# Fitting an antibody to a YaaL family protein

The target is a YaaL family protein from Bacillaceae, possibly just one domain of it. The binding site is mostly helical, with aromatic and aliphatic side chains set among polar and charged ones.

Target sequence: MISFNKKRKLRKEYDGMLIDQINESKKDWAMKQKFVDHSLDPSMELINEMNIAEAKYYFLLKEAKYRNIKTILGR

Starting antibody Fv: VH: EVQLVESGGGLVKPGGSLRLSCAASGFTLSDYFTNWVRQAPGKGLEWVGRIDPKAFGGPTDYAAPVKGRFTISRDDSKNTLYLQMNSLKSEDTAVYYCTTNLDNNYSPFALDYWGQGTLVTVSS VL: QSVLTQPPSVSGAPGQRVTISCTGSSSNIGPGGSVYWYQQLPGTAPKLIIYGNILRASGVPDRFSASKSGPSASLAITGLQAEDEADYYCQSGDFGLDPTVVFGTGTKVTVL

All structures and outcomes here are computed from a model of the complex, not measured. Each round changes the best design so far, called the parent. Numbering is sequential along each chain, and residues without a heavy-chain or light-chain label belong to the target.

## The aromatic face of the target

Round 1. What happens with heavy-chain P59F in CDR-H2 and light-chain F95G in CDR-L3?

Prediction: Computed binding goes down, so the parent stays. In the parent, heavy-chain Pro59 rests against Lys62, and light-chain Phe95 against Trp29, Tyr57 and Leu61. The variant cannot be placed reliably on the target. Losing the light-chain ring is a plausible cost, but either change could be responsible.

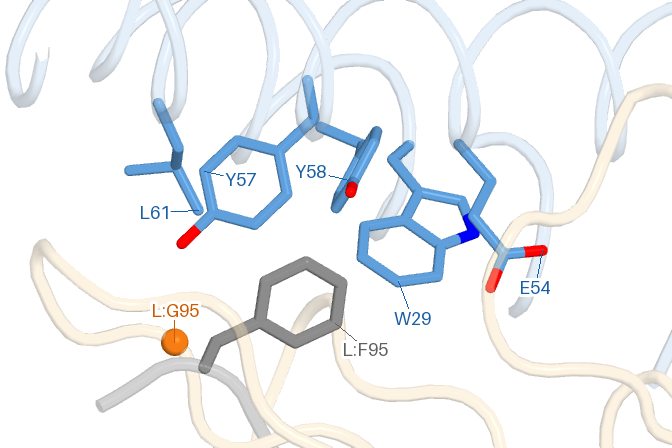
Light-chain F95G near Trp29, Tyr57 and Leu61, with the old side chain gray, the new one orange and target residues blue. The close-ups each come from a single predicted structure, whose polar contacts are dashed; the text counts only contacts that most of the models share.

Round 2. How does heavy-chain F33Y in CDR-H1 fare?

Prediction: Predicted affinity holds level, and the change is dropped. Phenylalanine meets Tyr58 and Phe59, while tyrosine keeps only Tyr58. Heavy-chain Phe56 also loses Phe59, suggesting that contact with this target ring is dispensable.

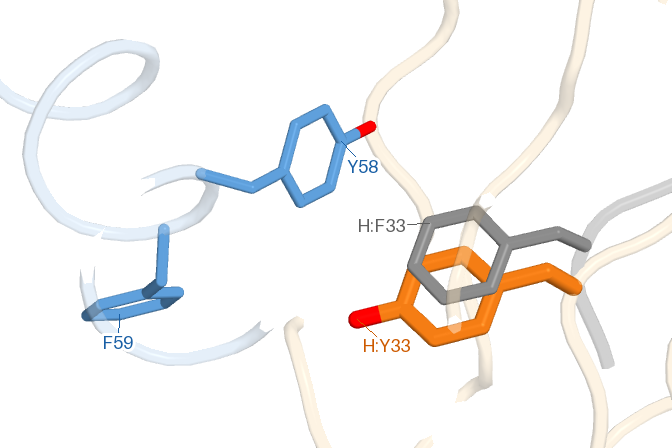
Heavy-chain F33Y beside Tyr58 and Phe59.

Round 3. What does light-chain P31F do in CDR-L1?

Prediction: Computed binding goes up, making this the new parent. Proline only grazes Lys26. Phenylalanine lies against Lys26, Trp29 and Tyr57, with a backbone hydrogen bond to Lys26, and light-chain Phe95 gains contact with Glu54. The longer hydrophobic side chain probably helps by covering aromatic surface that proline cannot reach.

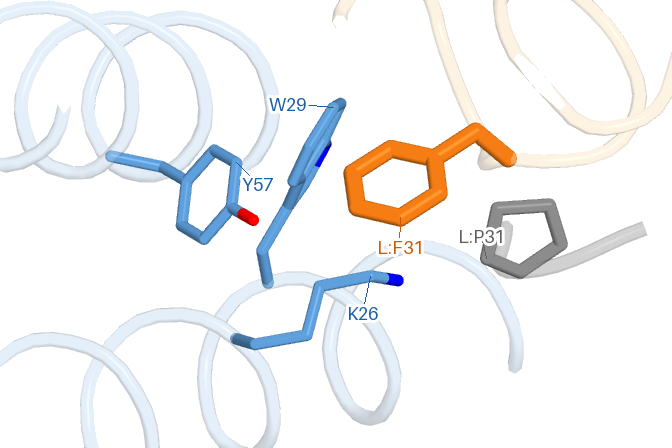
Light-chain P31F with Lys26, Trp29 and Tyr57.

Round 4. What follows from heavy-chain P108Q and F109A, both in CDR-H3?

Prediction: Predicted affinity falls sharply, and both changes are discarded. In the parent, heavy-chain Pro108 contacts Ala55 and Tyr58, and heavy-chain Phe109 contacts Glu54 and Tyr58. The variant has no dependable modelled position. Removing a rigid proline and a large ring together may loosen the loop and uncover Tyr58, though their effects cannot be separated.

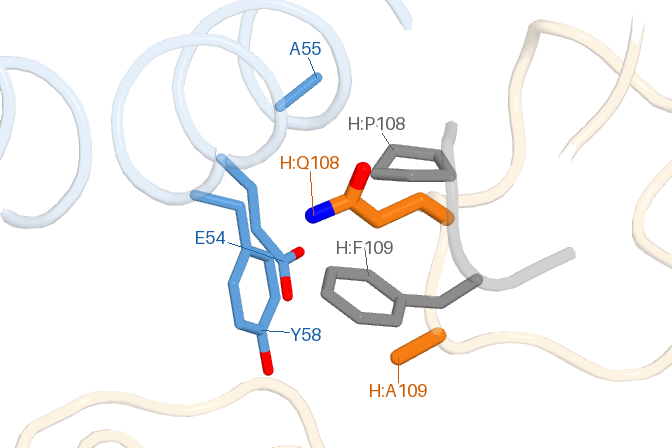
Heavy-chain P108Q and F109A beside Glu54, Ala55 and Tyr58.

Round 5. What is the effect of light-chain F95L?

Prediction: The variant is inferior by the score, so phenylalanine stays. Leucine still reaches Trp29, Tyr57 and Leu61 but loses Glu54, and light-chain Phe31 loses its backbone hydrogen bond to Lys26. A broad ring seems to fill this spot better than a branched side chain, consistent with the glycine variant in round 1.

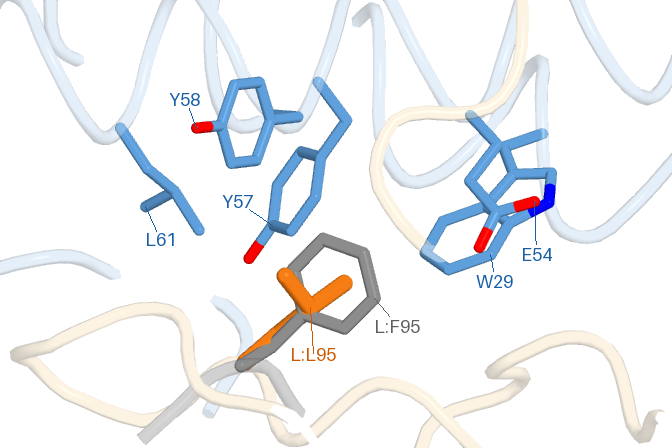
Light-chain F95L among Trp29, Glu54, Tyr57 and Leu61.

Round 6. What if heavy-chain F33Y is paired with light-chain L97F in CDR-L3?

Prediction: Computed binding is about the same, and neither is kept. The tyrosine gives up Phe59 and only brushes Tyr58. Light-chain Leu97 has a glancing contact with Leu73, and its replacement finds no lasting partner. Elsewhere, contacts are gained at Tyr58 and lost at Lys62 and Lys65. An added ring presumably offers little without a surface to cover.

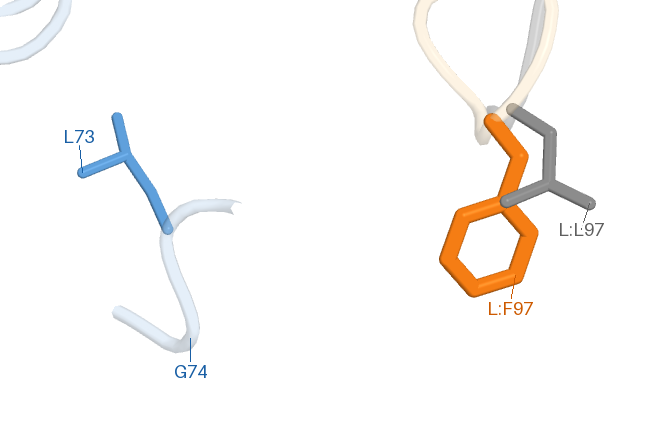
Light-chain L97F near Leu73 and Gly74.

Round 7. How does light-chain F31L compare with the parent?

Prediction: Predicted affinity hardly moves, and the parent keeps phenylalanine. Leucine holds on to Trp29 but lets go of Lys26 and Tyr57. Among other shifts, heavy-chain Tyr106 gains a hydrogen bond to Asn48, while light-chain Gly32 loses one to Gln33. Reaching Trp29, which proline fails to do, may be what matters most here.

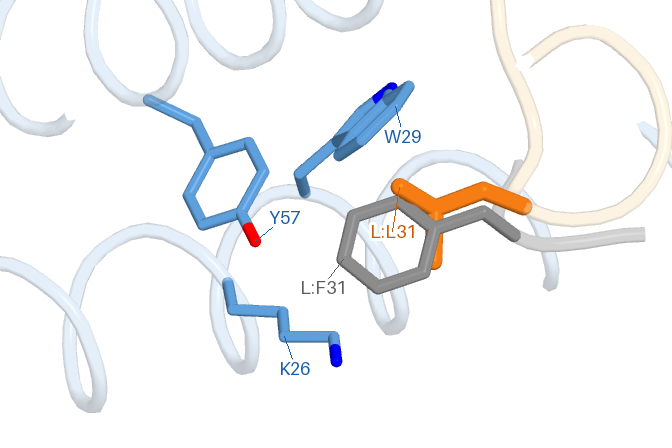
Light-chain F31L with Lys26, Trp29 and Tyr57.

## CDR-L2 and the other light-chain contacts

Round 8. What comes of light-chain L55G in CDR-L2 plus light-chain P99I in CDR-L3?

Prediction: The pair is superior by the score and is carried forward. Isoleucine keeps proline's contacts with Tyr58 and Lys62 and adds Leu61, a natural hydrophobic partner. Glycine gives up most of leucine's contact with Ile47, while neighbouring light-chain Ile54 settles against Val36. The gain could come from fuller packing in CDR-L3, more room in CDR-L2, or both.

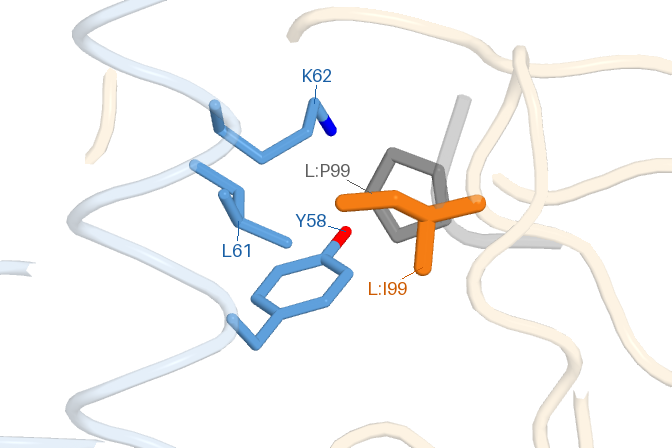
Light-chain P99I beside Tyr58, Leu61 and Lys62.

Round 9. What does the framework change light-chain Y51T do?

Prediction: Computed binding stays level, and the parent stands. Tyrosine leans on Ile47, whereas the shorter threonine makes no consistent target contact. That contact apparently contributes little.

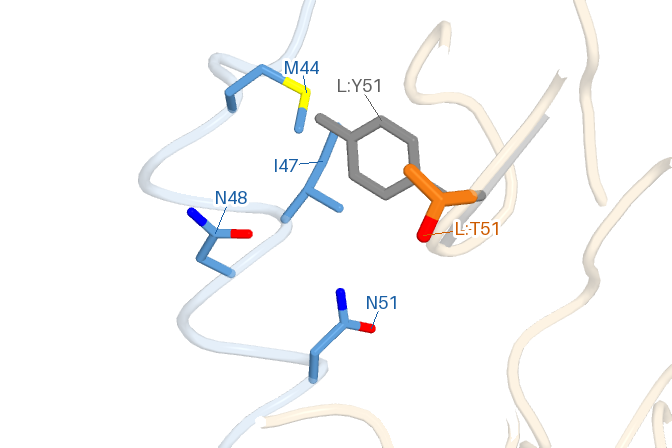
Light-chain Y51T near Met44, Ile47, Asn48 and Asn51.

Round 10. Where does light-chain I54L in CDR-L2 lead?

Prediction: The designs are comparable by the score, so isoleucine remains. Both side chains meet Val36 and Pro42. Leucine adds Asp37, while light-chain Ser34 loses a hydrogen bond to Asn51. This spot seems indifferent to where the side chain branches.

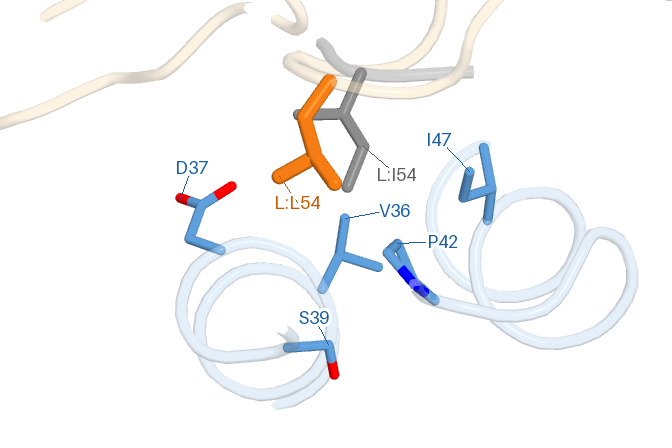
Light-chain I54L with Val36, Asp37 and Pro42.

Round 11. What happens with light-chain G55F?

Prediction: Predicted affinity falls, and glycine is retained. The ring makes fuller contact with Ile47, but light-chain Tyr51 loses Ile47 and light-chain Ile54 loses Pro42. Bulk here may keep the surrounding loop from settling, which would also fit the gain when leucine is removed in round 8.

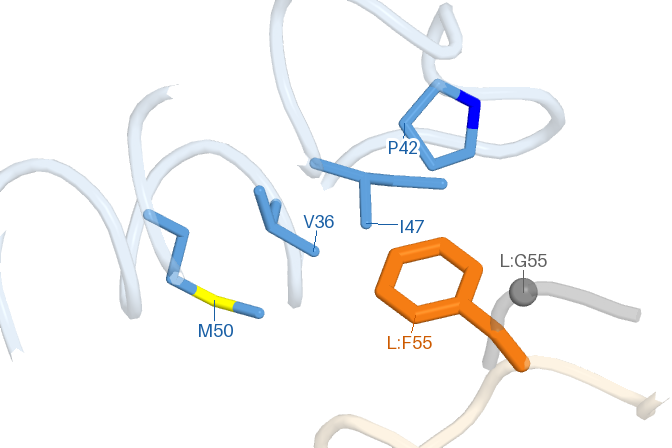
Light-chain G55F among Val36, Pro42, Ile47 and Met50.

Round 12. How does light-chain Y36T in CDR-L1 fare?

Prediction: Computed binding is essentially unchanged, and the change is set aside. Tyrosine skims Asn51 and Glu54, while threonine has no stable contact. Heavy-chain Asn105 gains hydrogen bonds to Asn48 and Asn51, but contacts with Ile52, Glu54 and Tyr58 are lost elsewhere. These shifts may cancel.

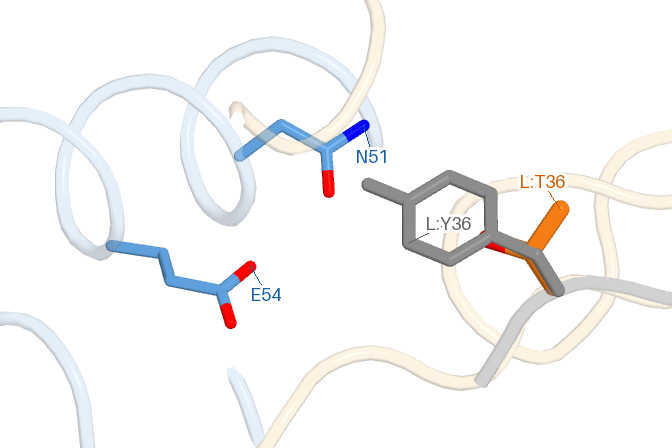
Light-chain Y36T near Asn51 and Glu54.

Round 13. What do light-chain G33A in CDR-L1 and light-chain I54T do together?

Prediction: Predicted affinity rises, and both enter the parent. Alanine, like glycine, sits at the fringe of Trp29 and Glu54. Threonine trades isoleucine's closer fit against Val36 and Pro42 for faint contact with those two and Ile47. The contacts do not explain the gain, and neither change is tested alone.

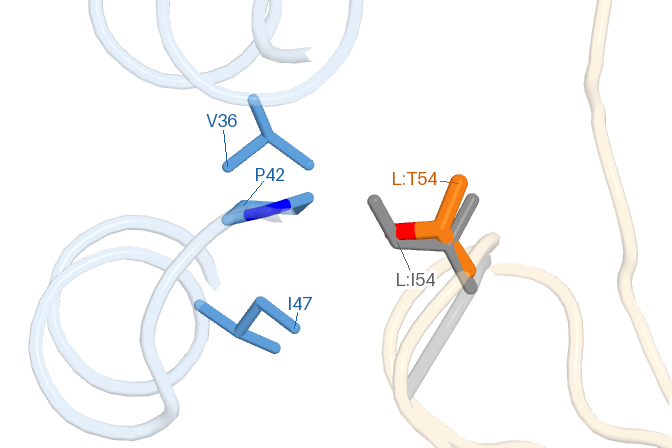
Light-chain I54T beside Val36, Pro42 and Ile47.

## The edges of the site

Round 14. What is the effect of light-chain F31Y?

Prediction: It roughly ties with the parent by the score and is not adopted. Tyrosine keeps Lys26, Trp29 and Tyr57, loses Arg75 and adds a hydrogen bond to Tyr57. Such a bond may merely replace one with water. Phenylalanine, leucine and tyrosine all reach Trp29, which may be why they fare alike.

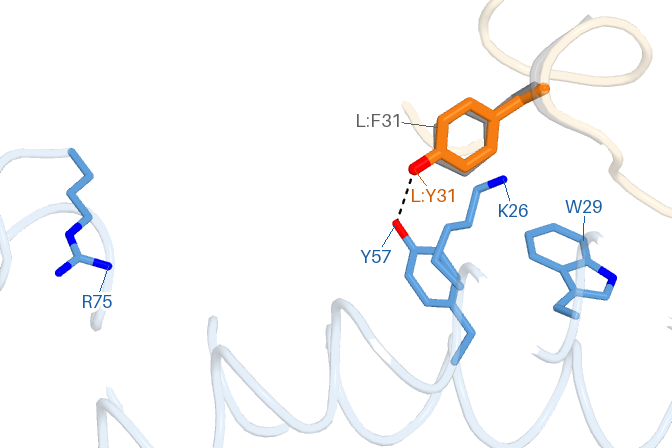
Light-chain F31Y with Lys26, Trp29, Tyr57 and Arg75.

Round 15. What follows from heavy-chain Y106R in CDR-H3 and light-chain R56N in CDR-L2?

Prediction: Computed binding holds steady, leaving the parent in place. Heavy-chain Tyr106 lies against Ile52 and light-chain Arg56 just reaches Asp41, but neither replacement engages the target consistently. Light-chain Asn53 gains a hydrogen bond to Asp37. The lost contacts are probably minor, or offset by that bond.

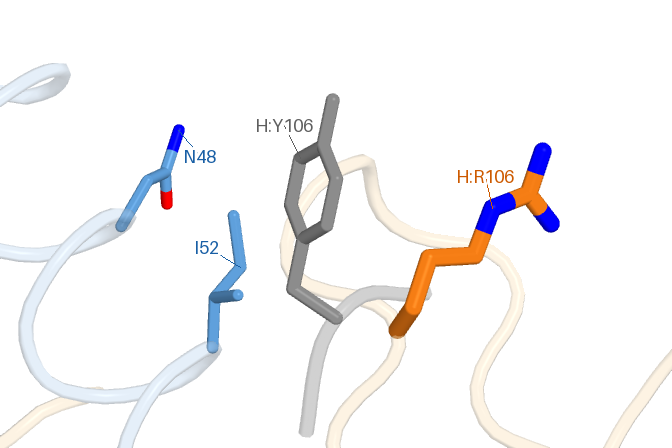
Heavy-chain Y106R near Asn48 and Ile52.

## The whole interface

The best design comes from round 13 and carries light-chain P31F, G33A, I54T, L55G and P99I, with the heavy chain unaltered. It is far superior to the start by the score, and its interface is predicted with moderate confidence.

Final sequence: VH: EVQLVESGGGLVKPGGSLRLSCAASGFTLSDYFTNWVRQAPGKGLEWVGRIDPKAFGGPTDYAAPVKGRFTISRDDSKNTLYLQMNSLKSEDTAVYYCTTNLDNNYSPFALDYWGQGTLVTVSS VL: QSVLTQPPSVSGAPGQRVTISCTGSSSNIGFGASVYWYQQLPGTAPKLIIYGNTGRASGVPDRFSASKSGPSASLAITGLQAEDEADYYCQSGDFGLDITVVFGTGTKVTVL

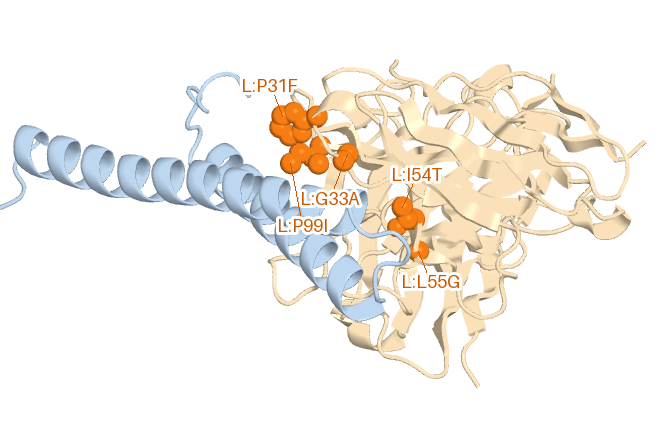
The final complex, with the target pale blue, the binder pale orange and side chains that differ from the start as orange spheres.

The predictions favor hydrophobic cover over the target's Trp29, Tyr57, Tyr58 and Leu61. Light-chain position 95 does best with phenylalanine, while light-chain position 31 accepts phenylalanine, leucine or tyrosine. Isoleucine at light-chain position 99 extends the cover, though its support comes from a paired change.

Around Tyr58, the predictions favor keeping heavy-chain Pro108 and Phe109 together. In the model, heavy-chain Arg50 and Asp52 hydrogen-bond to that tyrosine, heavy-chain Asp52 and Asp61 form salt bridges with Lys62, and light-chain Asp98 pairs with Lys65. None of these charged positions is tested.

Near Val36, Pro42 and Ile47, the favored design has small residues, light-chain Thr54 and Gly55, each introduced alongside another change. The moves to avoid are shrinking light-chain Phe95, stripping the CDR-H3 proline and phenylalanine together, and placing a bulky ring at light-chain position 55.